# Designing a minibinder for an Actinomycetes core-binding domain protein

The target is a core-binding (CB) domain-containing protein from Actinomycetes.

Target sequence: MVGDEYYPDHLLPVIREQEVRYRRFAELREQVLLEYGYNTARAYWGDLEDVFRWAVERDKDVLALTEKDVKQYIALLRRRKYSHNTIRRHVTTLRKLYDELISRGHRNDNPAKRVIVTSVATKPNAV

Starting binder sequence: MEEIVKELDEVLKILYEENKDEMSKQDLYLFLAGVIRAYIRKVARTTKELSKLSEEELEEIIEDVKYEILKKLFQ

This is the structural model for those sequences.
Amino acid sequence: MVGDEYYPDHLLPVIREQEVRYRRFAELREQVLLEYGYNTARAYWGDLEDVFRWAVERDKDVLALTEKDVKQYIALLRRRKYSHNTIRRHVTTLRKLYDELISRGHRNDNPAKRVIVTSVATKPNAV
Amino acid sequence: MEEIVKELDEVLKILYEENKDEMSKQDLYLFLAGVIRAYIRKVARTTKELSKLSEEELEEIIEDVKYEILKKLFQ
């Protein structure tokens, strides 16, 4: 990164905040993915990119999401008509992301821990 | 608003060049989009003309600015 003298003073705080959000997310993403084989890591990488995009588009820090935020994101995935297994993979990936933050002492809760993904297609219906 | 877009365009060219070799194309796009969004929202809180916009109107402006600036950088 170039030094502060290249950026207007009124833009610099905004730039630095977005830089911090990205760099922390990117580092955490790499740590979460280190323990997987190539194909699994590619899928989880895509899941993490998607939630990062969702957060950016709402001016949110992806590392600071609440349980309500996670539920809103999962509701979006349901509206995109992703399969139960795909949505469950996204939730698993989110749990891993926030578990890594907890292990680093950066937060004390996992906002995806209690989020339940129910398969409507696989449940026995009393119809 | 034209002056804001012109300034962002110049600054984002610098950010693009400084980061293009250190970030994936997708990550760079999202980083730059985040800067645009956060700045326009900051300006909207403190600018008389922009502070009167509805959330829908503000979001349209943000998306138009993103399209205008980022399309040129990622061609």
């Amino acid at each position: 990164m170039v030094g502060d003298e290249y950026y207007p003073d009124h833009l610099l705080p905004v730039i630095r905040e977005q830089e911090v959000r990205y760099r922390r997310f990117a580092e955490l993403r790499e740590q979460v993915l280190l323990e997987y084989g190539y194909n699994t890591a590619r899928a989880y990488w895509g899941d993490l990119e998607d939630v990062f995009r969702w957060a950016v588009e709402r001016d949110k820090d992806v590392l600071a999401l609440t349980e309500k935020d996670v539920k809103q994101y999962i509701a979006l995935l349901r509206r995109r008509k992703y399969s139960h297994n795909t949505i469950r993979r996204h939730v698993t990936t989110l749990r891993k992301l926030y578990d890594e933050l907890i292990s680093r002492g950066h937060r004390n809760d996992n906002p995806a821990k209690r989020v339940i993904v129910t398969s409507v297609a696989t449940k026995p219906n009393a119809v | 608003m034209e002056e804001i877009v012109k300034e962002l365009d110049e600054v984002l060219k610098i950010l693009y060049e400084e980061n293009k070799d250190e970030m994936s194309k997708q990550d760079l796009y999202l980083f730059l989009a985040g800067v645009i969004r956060a700045y326009i929202r900051k300006v909207a809180r403190t600018t008389k003309e922009l502070s009167k916009l509805s959330e829908e109107e503000l979001e349209e402006i943000i998306e138009d600015v993103k399209y205008e600036i980022l399309k040129k950088l990622f061609q």

All structures and binding outcomes here come from computation, not measurement.

## The binder's first and second helices

Step 1. What happens when binder Glu7, in the first helix, goes to Asp and Leu30, in the second, goes to Ile?

Result: The design ranks higher and becomes the running best. The shorter Asp7 gives up a hydrogen bond to target His10 and only grazes Leu11. Ile30 keeps leucine's contacts with target Phe52 and Arg53 and adds Glu49 and Val56. Broader packing may help, but neither mutation can be credited alone.

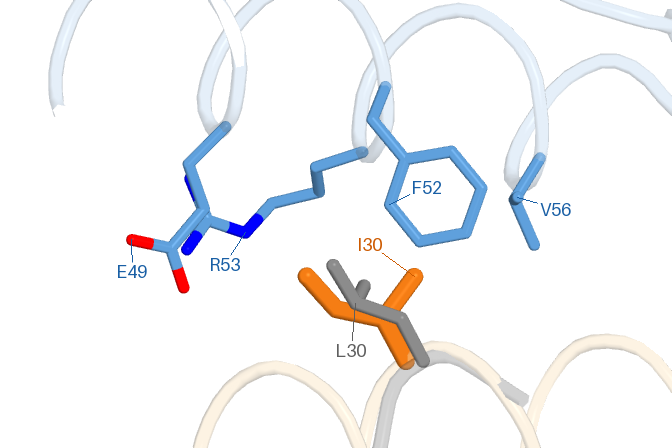
Leu30 to Ile beside target Glu49, Phe52, Arg53 and Val56, with the old side chain gray, the new one orange and target residues blue. In every panel, a dashed line is a polar contact in that particular model; a bond that most other predictions lack is treated as absent in the text.

Step 2. Does the same exchange matter in the binder's first helix, as Leu15 to Ile?

Result: The variant ranks about level, and the running best stays. Both side chains touch target Ile15, and isoleucine also reaches Tyr7, an extra contact that brings no clear predicted benefit.

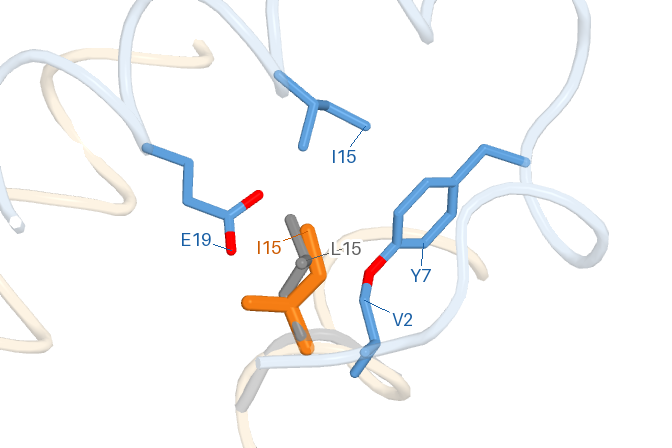
Leu15 to Ile, near target Tyr7 and Ile15.

Step 3. What about Gln26 to Tyr with Tyr39 to Glu, both in the binder's second helix?

Result: The pair scores far below the running best. Gln26 lay against target Glu49, and Tyr39 against target His10, Leu11 and Val14; now the binder cannot be placed reliably. A charge on that largely nonpolar patch could be costly, though the ring at 26 may also contribute.

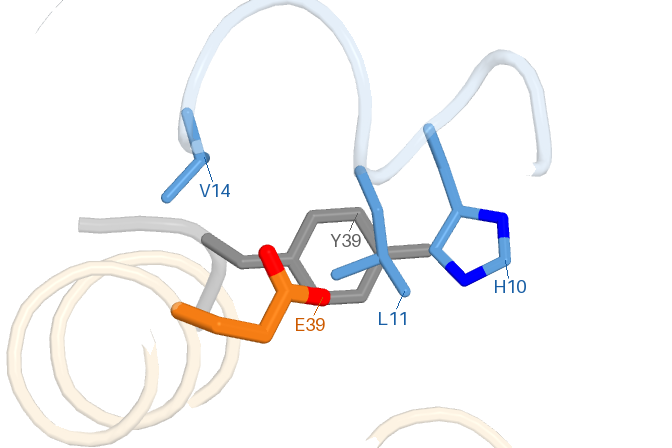
Tyr39 to Glu, with target His10, Leu11 and Val14.

Step 4. How does the binder fare with Val11 to Ala in its first helix?

Result: It comes out ahead in the prediction, and Ala11 is carried forward. Valine touched target Tyr7, Pro8 and Leu11, whereas alanine keeps only Tyr7. The helix may settle more comfortably, but the contacts alone do not explain the gain.

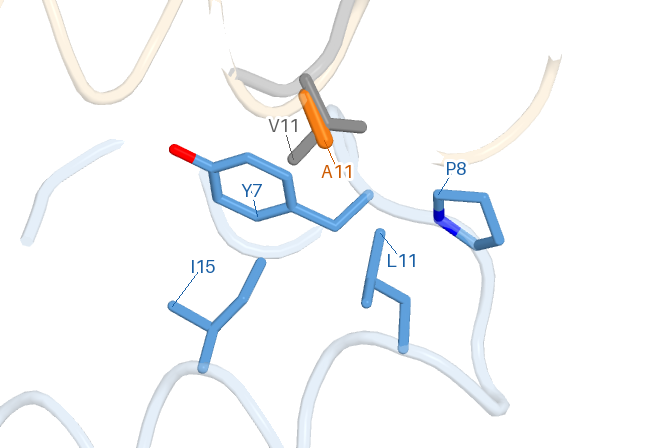
Val11 to Ala, facing target Tyr7, Pro8 and Leu11.

## Along the second helix

Step 5. What follows from binder Gln26 to Asn together with Val35 to Leu?

Result: The design ranks far lower and is dropped. Gln26 met target Glu49 and Val35 met target Gln18, but the variant has no dependable binding arrangement. Both mutations preserve chemical character, so length or shape may matter at one or both positions.

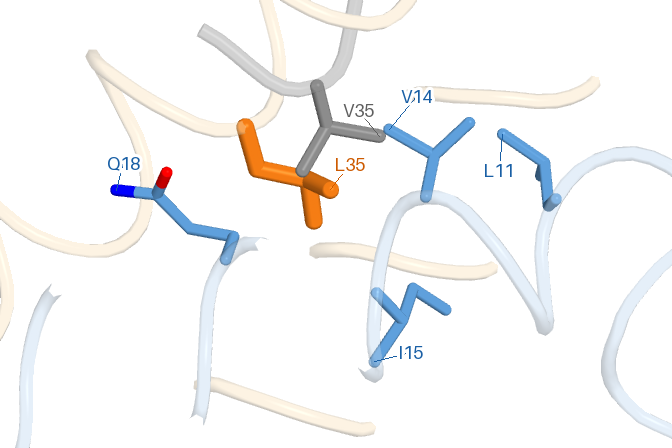
Val35 to Leu, among target Leu11, Val14, Ile15 and Gln18.

Step 6. What does one added methyl group do, in binder Gly34 to Ala?

Result: It is predicted to weaken binding greatly, so glycine stays. Gly34 only brushed target Gln18 and Val56. Alanine rests against Val56, while binder Ile30 loses target Arg53 and Val56, and binder Arg37 loses target Asp59. Despite new contacts elsewhere, the methyl seems to act as a wedge where the helix needs a close approach.

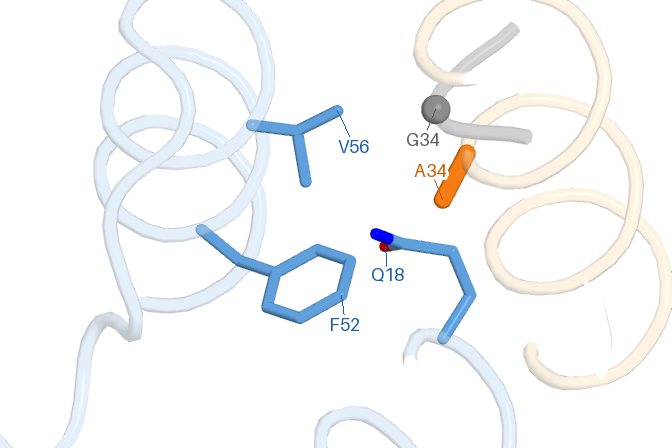
Gly34 to Ala, near target Gln18, Phe52 and Val56.

Step 7. A turn further along the binder, how do Arg37 to Ile and Ala38 to Ser perform?

Result: They score above the running best, and both are kept. Arg37 touched target Glu57 and Asp59 and hydrogen-bonded to the Glu57 backbone; Ile37 lies against Val56 and Glu57. Ser38 hydrogen-bonds to target Asp59, which alanine hardly reached. Binder Lys66 gains a salt bridge to target Glu57, although binder Glu63 also nears that like charge. Nonpolar packing and a well-placed hydroxyl are plausible causes, with their shares unknown.

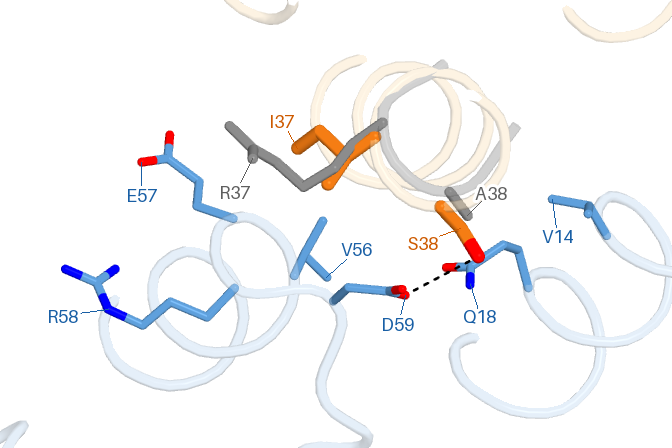
Arg37 to Ile and Ala38 to Ser, beside target Val56, Glu57 and Asp59.

Step 8. What if an earlier binder mutation is reversed, with Ile30 to Leu?

Result: The ranking hardly moves, and Ile30 remains. Leucine holds target Phe52 and Arg53 but lets go of Glu49 and Val56. Either side chain serves here, which cautions against attributing the gain in step 1 to isoleucine.

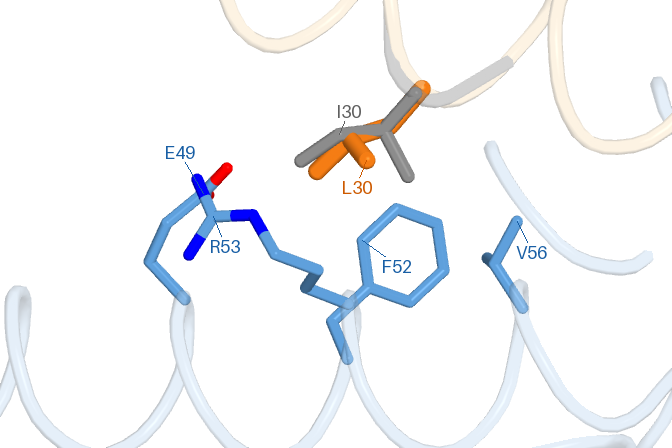
Ile30 to Leu, with target Glu49, Phe52, Arg53 and Val56.

## The first helix and the target's N-terminal region

Step 9. How do two aromatic mutations in the binder, Ala11 to Tyr and Ile14 to Tyr, compare?

Result: They roughly tie with the running best and are not kept. Tyr11 extends alanine's contact with target Tyr7 to Tyr6, Pro8 and Leu11. Tyr14 meets target Val2, Tyr6 and Tyr7, as isoleucine did. Position 11 can evidently hold a large residue, at least in this pairing.

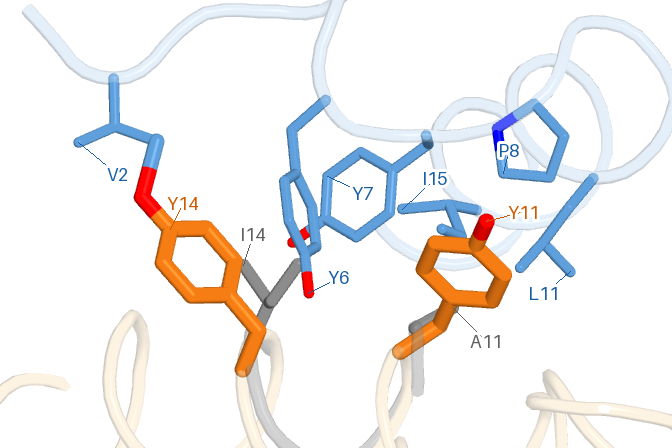
Ala11 to Tyr and Ile14 to Tyr, near target Val2, Tyr6, Tyr7, Pro8 and Leu11.

Step 10. And binder Asp7 to Tyr with Ala11 to Met?

Result: This design comes out far behind in the prediction. In the running best, Asp7 hydrogen-bonds to target His10; the new tyrosine instead leans on target Pro8. Met11 keeps target Tyr7 and adds Leu11, which binder Leu8 no longer touches. The two larger residues may shift the helix, but the contacts do not single out a cause.

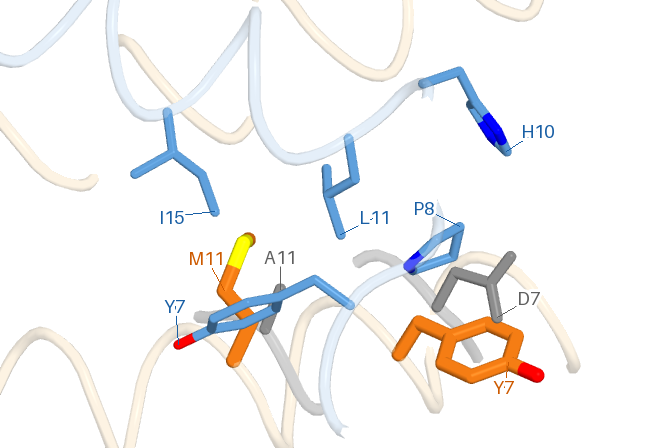
Asp7 to Tyr and Ala11 to Met, opposite target Tyr7, Pro8, His10 and Leu11.

Step 11. What does a charge reversal, binder Glu18 to Lys, do?

Result: Predicted binding is essentially unchanged, and Glu18 stays. Glutamate touched target Met1 and Val2 and hydrogen-bonded to the Val2 backbone, while lysine merely skims target Tyr7 and Glu19. The hold on the target's terminus therefore seems to count for little.

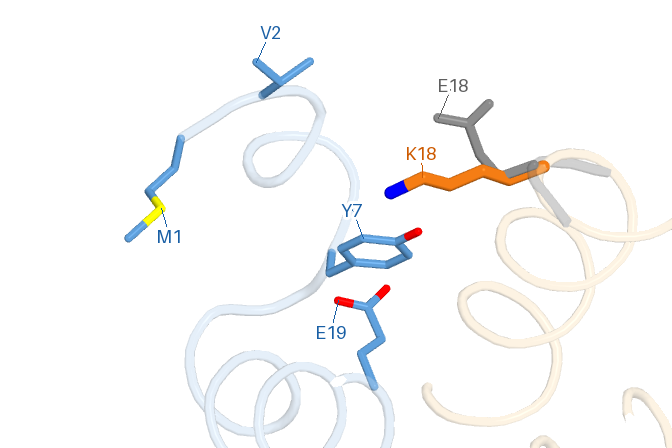
Glu18 to Lys, with target Met1, Val2, Tyr7 and Glu19.

Step 12. What if two binder acids become nonpolar, Asp7 to Leu and Glu18 to Val?

Result: The variant ranks alongside the running best without replacing it. Leu7 trades the hydrogen bond to target His10 for contact with Pro8 and Leu11, and Val18 retains only target Met1. Binder Tyr39 gains a hydrogen bond to His10, so gains and losses may balance.

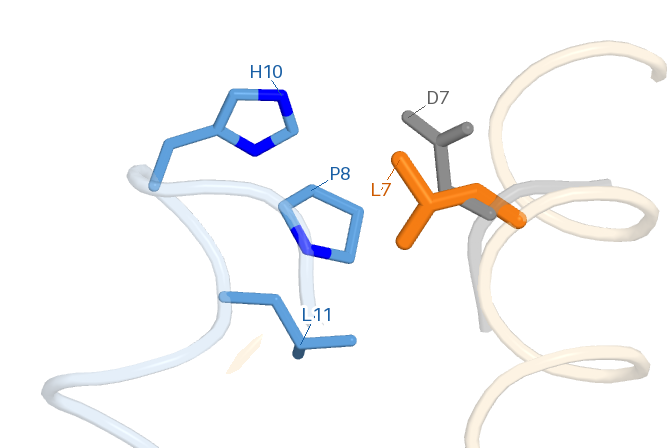
Asp7 to Leu, beside target Pro8, His10 and Leu11.

## Across the two-helix binding face

Step 13. How does the binder respond to Leu8 to Lys in the first helix and Ala33 to Phe in the second?

Result: It ranks far below the running best. Leu8 lay against target Leu11, and Ala33 lightly touched target Val56. The binder now sits differently: Lys8 meets target Leu34 and Glu35, Phe33 finds no consistent partner, and binder Ile14 leaves target Val2, Tyr6 and Tyr7. Either the charge or the bulk could have upset the original fit.

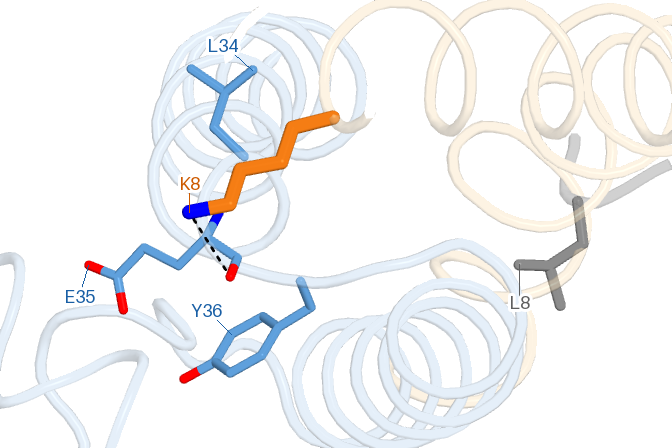
Leu8 to Lys near target Leu34, Glu35 and Tyr36, with the old binder laid onto the new pose.

Step 14. What comes of redistributing bulk along the binder's second helix, with Val35 to Trp and Tyr39 to Thr?

Result: The pair is predicted to weaken binding sharply and is set aside. Val35 fitted against target Ile15 and Gln18, and Tyr39 covered target His10, Leu11 and Val14. No trustworthy placement emerges for the variant. Tryptophan may be too large, threonine too small, or both.

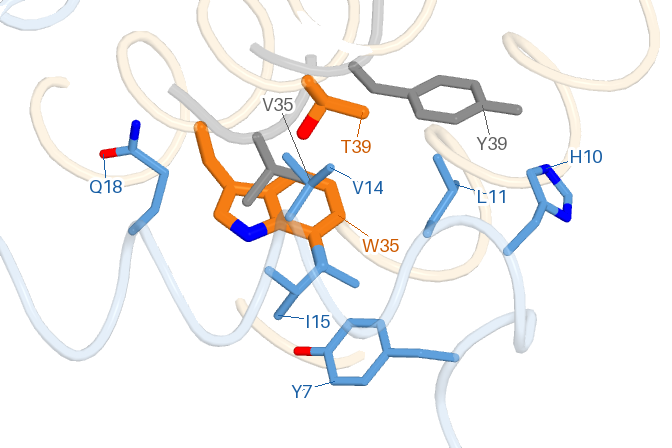
Val35 to Trp and Tyr39 to Thr, with target His10, Leu11, Val14, Ile15 and Gln18.

Step 15. In the same helix, how does Gly34 to Ala fare alongside Arg41 to Gln?

Result: The design ranks lower, and neither mutation is kept. Gln41 exchanges arginine's contact with target Asp59 for a hydrogen bond to the Glu57 backbone. Ala34 presses on target Phe52 and Val56, and binder Ile30 again loses target Arg53 and Val56, now meeting Tyr22 and Trp45. The echo of step 6 suggests that the methyl displaces the helix.

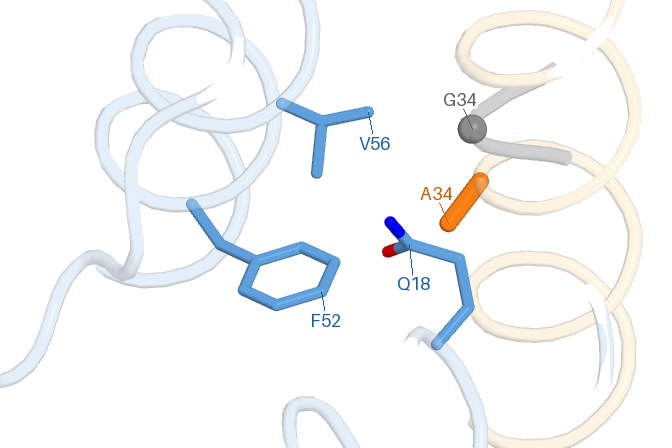
Gly34 to Ala, beside target Gln18, Phe52 and Val56.

Step 16. Further along that helix, does Arg45 to Lys make a difference?

Result: The two designs score about equally, so Arg45 remains. Arginine scarcely reached target Asp59, and lysine has no lasting target contact, as fits a position at the rim.

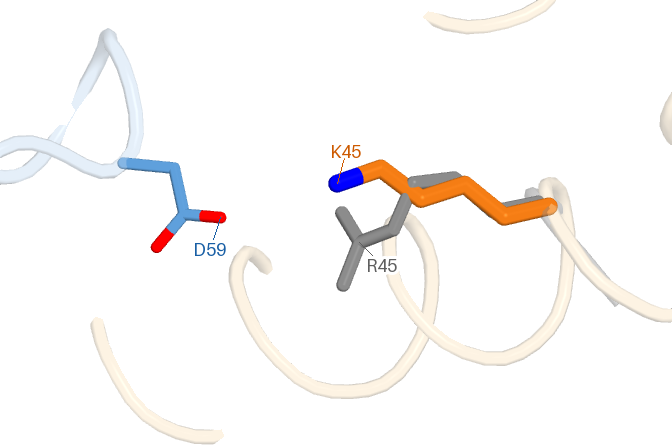
Arg45 to Lys, near target Asp59.

Step 17. What of Asp7 to Phe in the binder's first helix with Phe31 to Tyr in its second?

Result: The variant falls behind the running best in the prediction. Phe7 touches target Pro8 and Leu11 instead of bonding to His10, while Tyr31 keeps phenylalanine's contacts with target Gln18 and Glu19. Binder Ile14 and Glu18 lose contacts at the target's terminus. Leucine at 7 made the same trade in step 12 without a net cost, so the missing Asp7 bond is an unlikely sole cause.

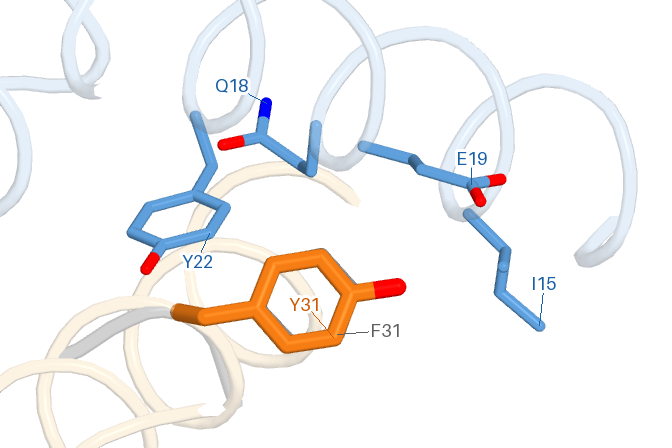
Phe31 to Tyr, among target Ile15, Gln18, Glu19 and Tyr22.

Step 18. Where do Glu18 to Asp in the first helix and Val35 to Lys in the second leave the binder?

Result: It scores far below the running best. Glu18 touched target Met1 and Val2, and Val35 touched target Ile15 and Gln18; the variant's position is too uncertain to assign contacts. Since position 18 tolerated other mutations, the likelier cause is a long, charged lysine replacing a compact nonpolar group.

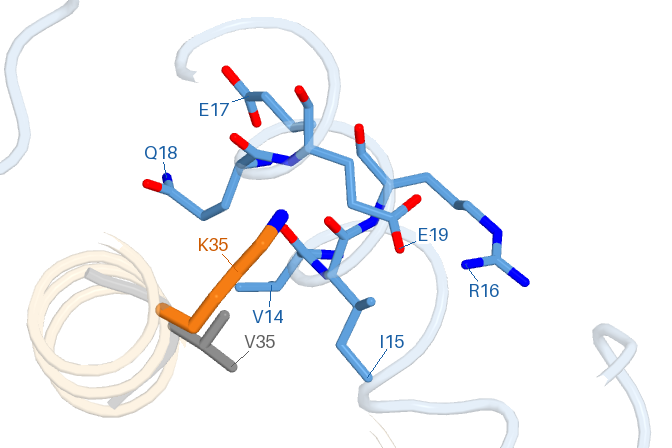
Val35 to Lys near target Val14, Ile15 and Gln18, with the variant laid onto the earlier design's pose.

## The whole interface

The best design overall comes from step 7 and ranks far above the start. It carries Glu7 to Asp, Val11 to Ala, Leu30 to Ile, Arg37 to Ile and Ala38 to Ser, and its interface is predicted with confidence.

Final binder sequence: MEEIVKDLDEALKILYEENKDEMSKQDLYIFLAGVIISYIRKVARTTKELSKLSEEELEEIIEDVKYEILKKLFQ

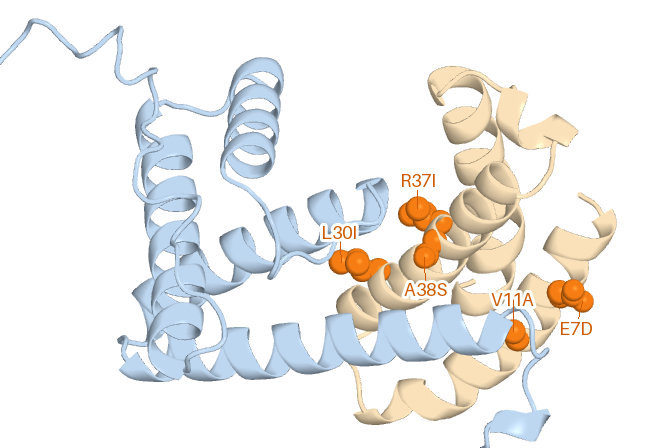
The final complex, with the target pale blue, the binder pale orange and side chains that differ from the start as orange spheres.

What does this target want from a binder? The predictions favor a closely fitted second helix, with Ile or Leu at 30 against target Phe52 and Arg53, glycine at 34, and the pair Ile37 and Ser38 meeting target Val56, Glu57 and Asp59. They also favor keeping aromatic Phe31, compact Val35 and aromatic Tyr39 along the target stretch from His10 to Glu19, although these were only mutated in pairs. Binder Asp27, never varied, adds a modelled hydrogen bond to target Tyr22 and a salt bridge to Arg29.

On the first helix, nonpolar Leu8, Ala11, Ile14 and Leu15 cover the target surface around Tyr7 and Leu11. Alanine ranks above valine at binder position 11, though small size is no strict rule there, and positions 18 and 45 appear permissive.

The predictions argue most directly against adding even a methyl at binder position 34. From paired mutations, they also discourage larger or charged residues at 35, loss of the ring at 39, aromatics at 7, replacement of Gln26, and a charge at 8 combined with bulk at 33.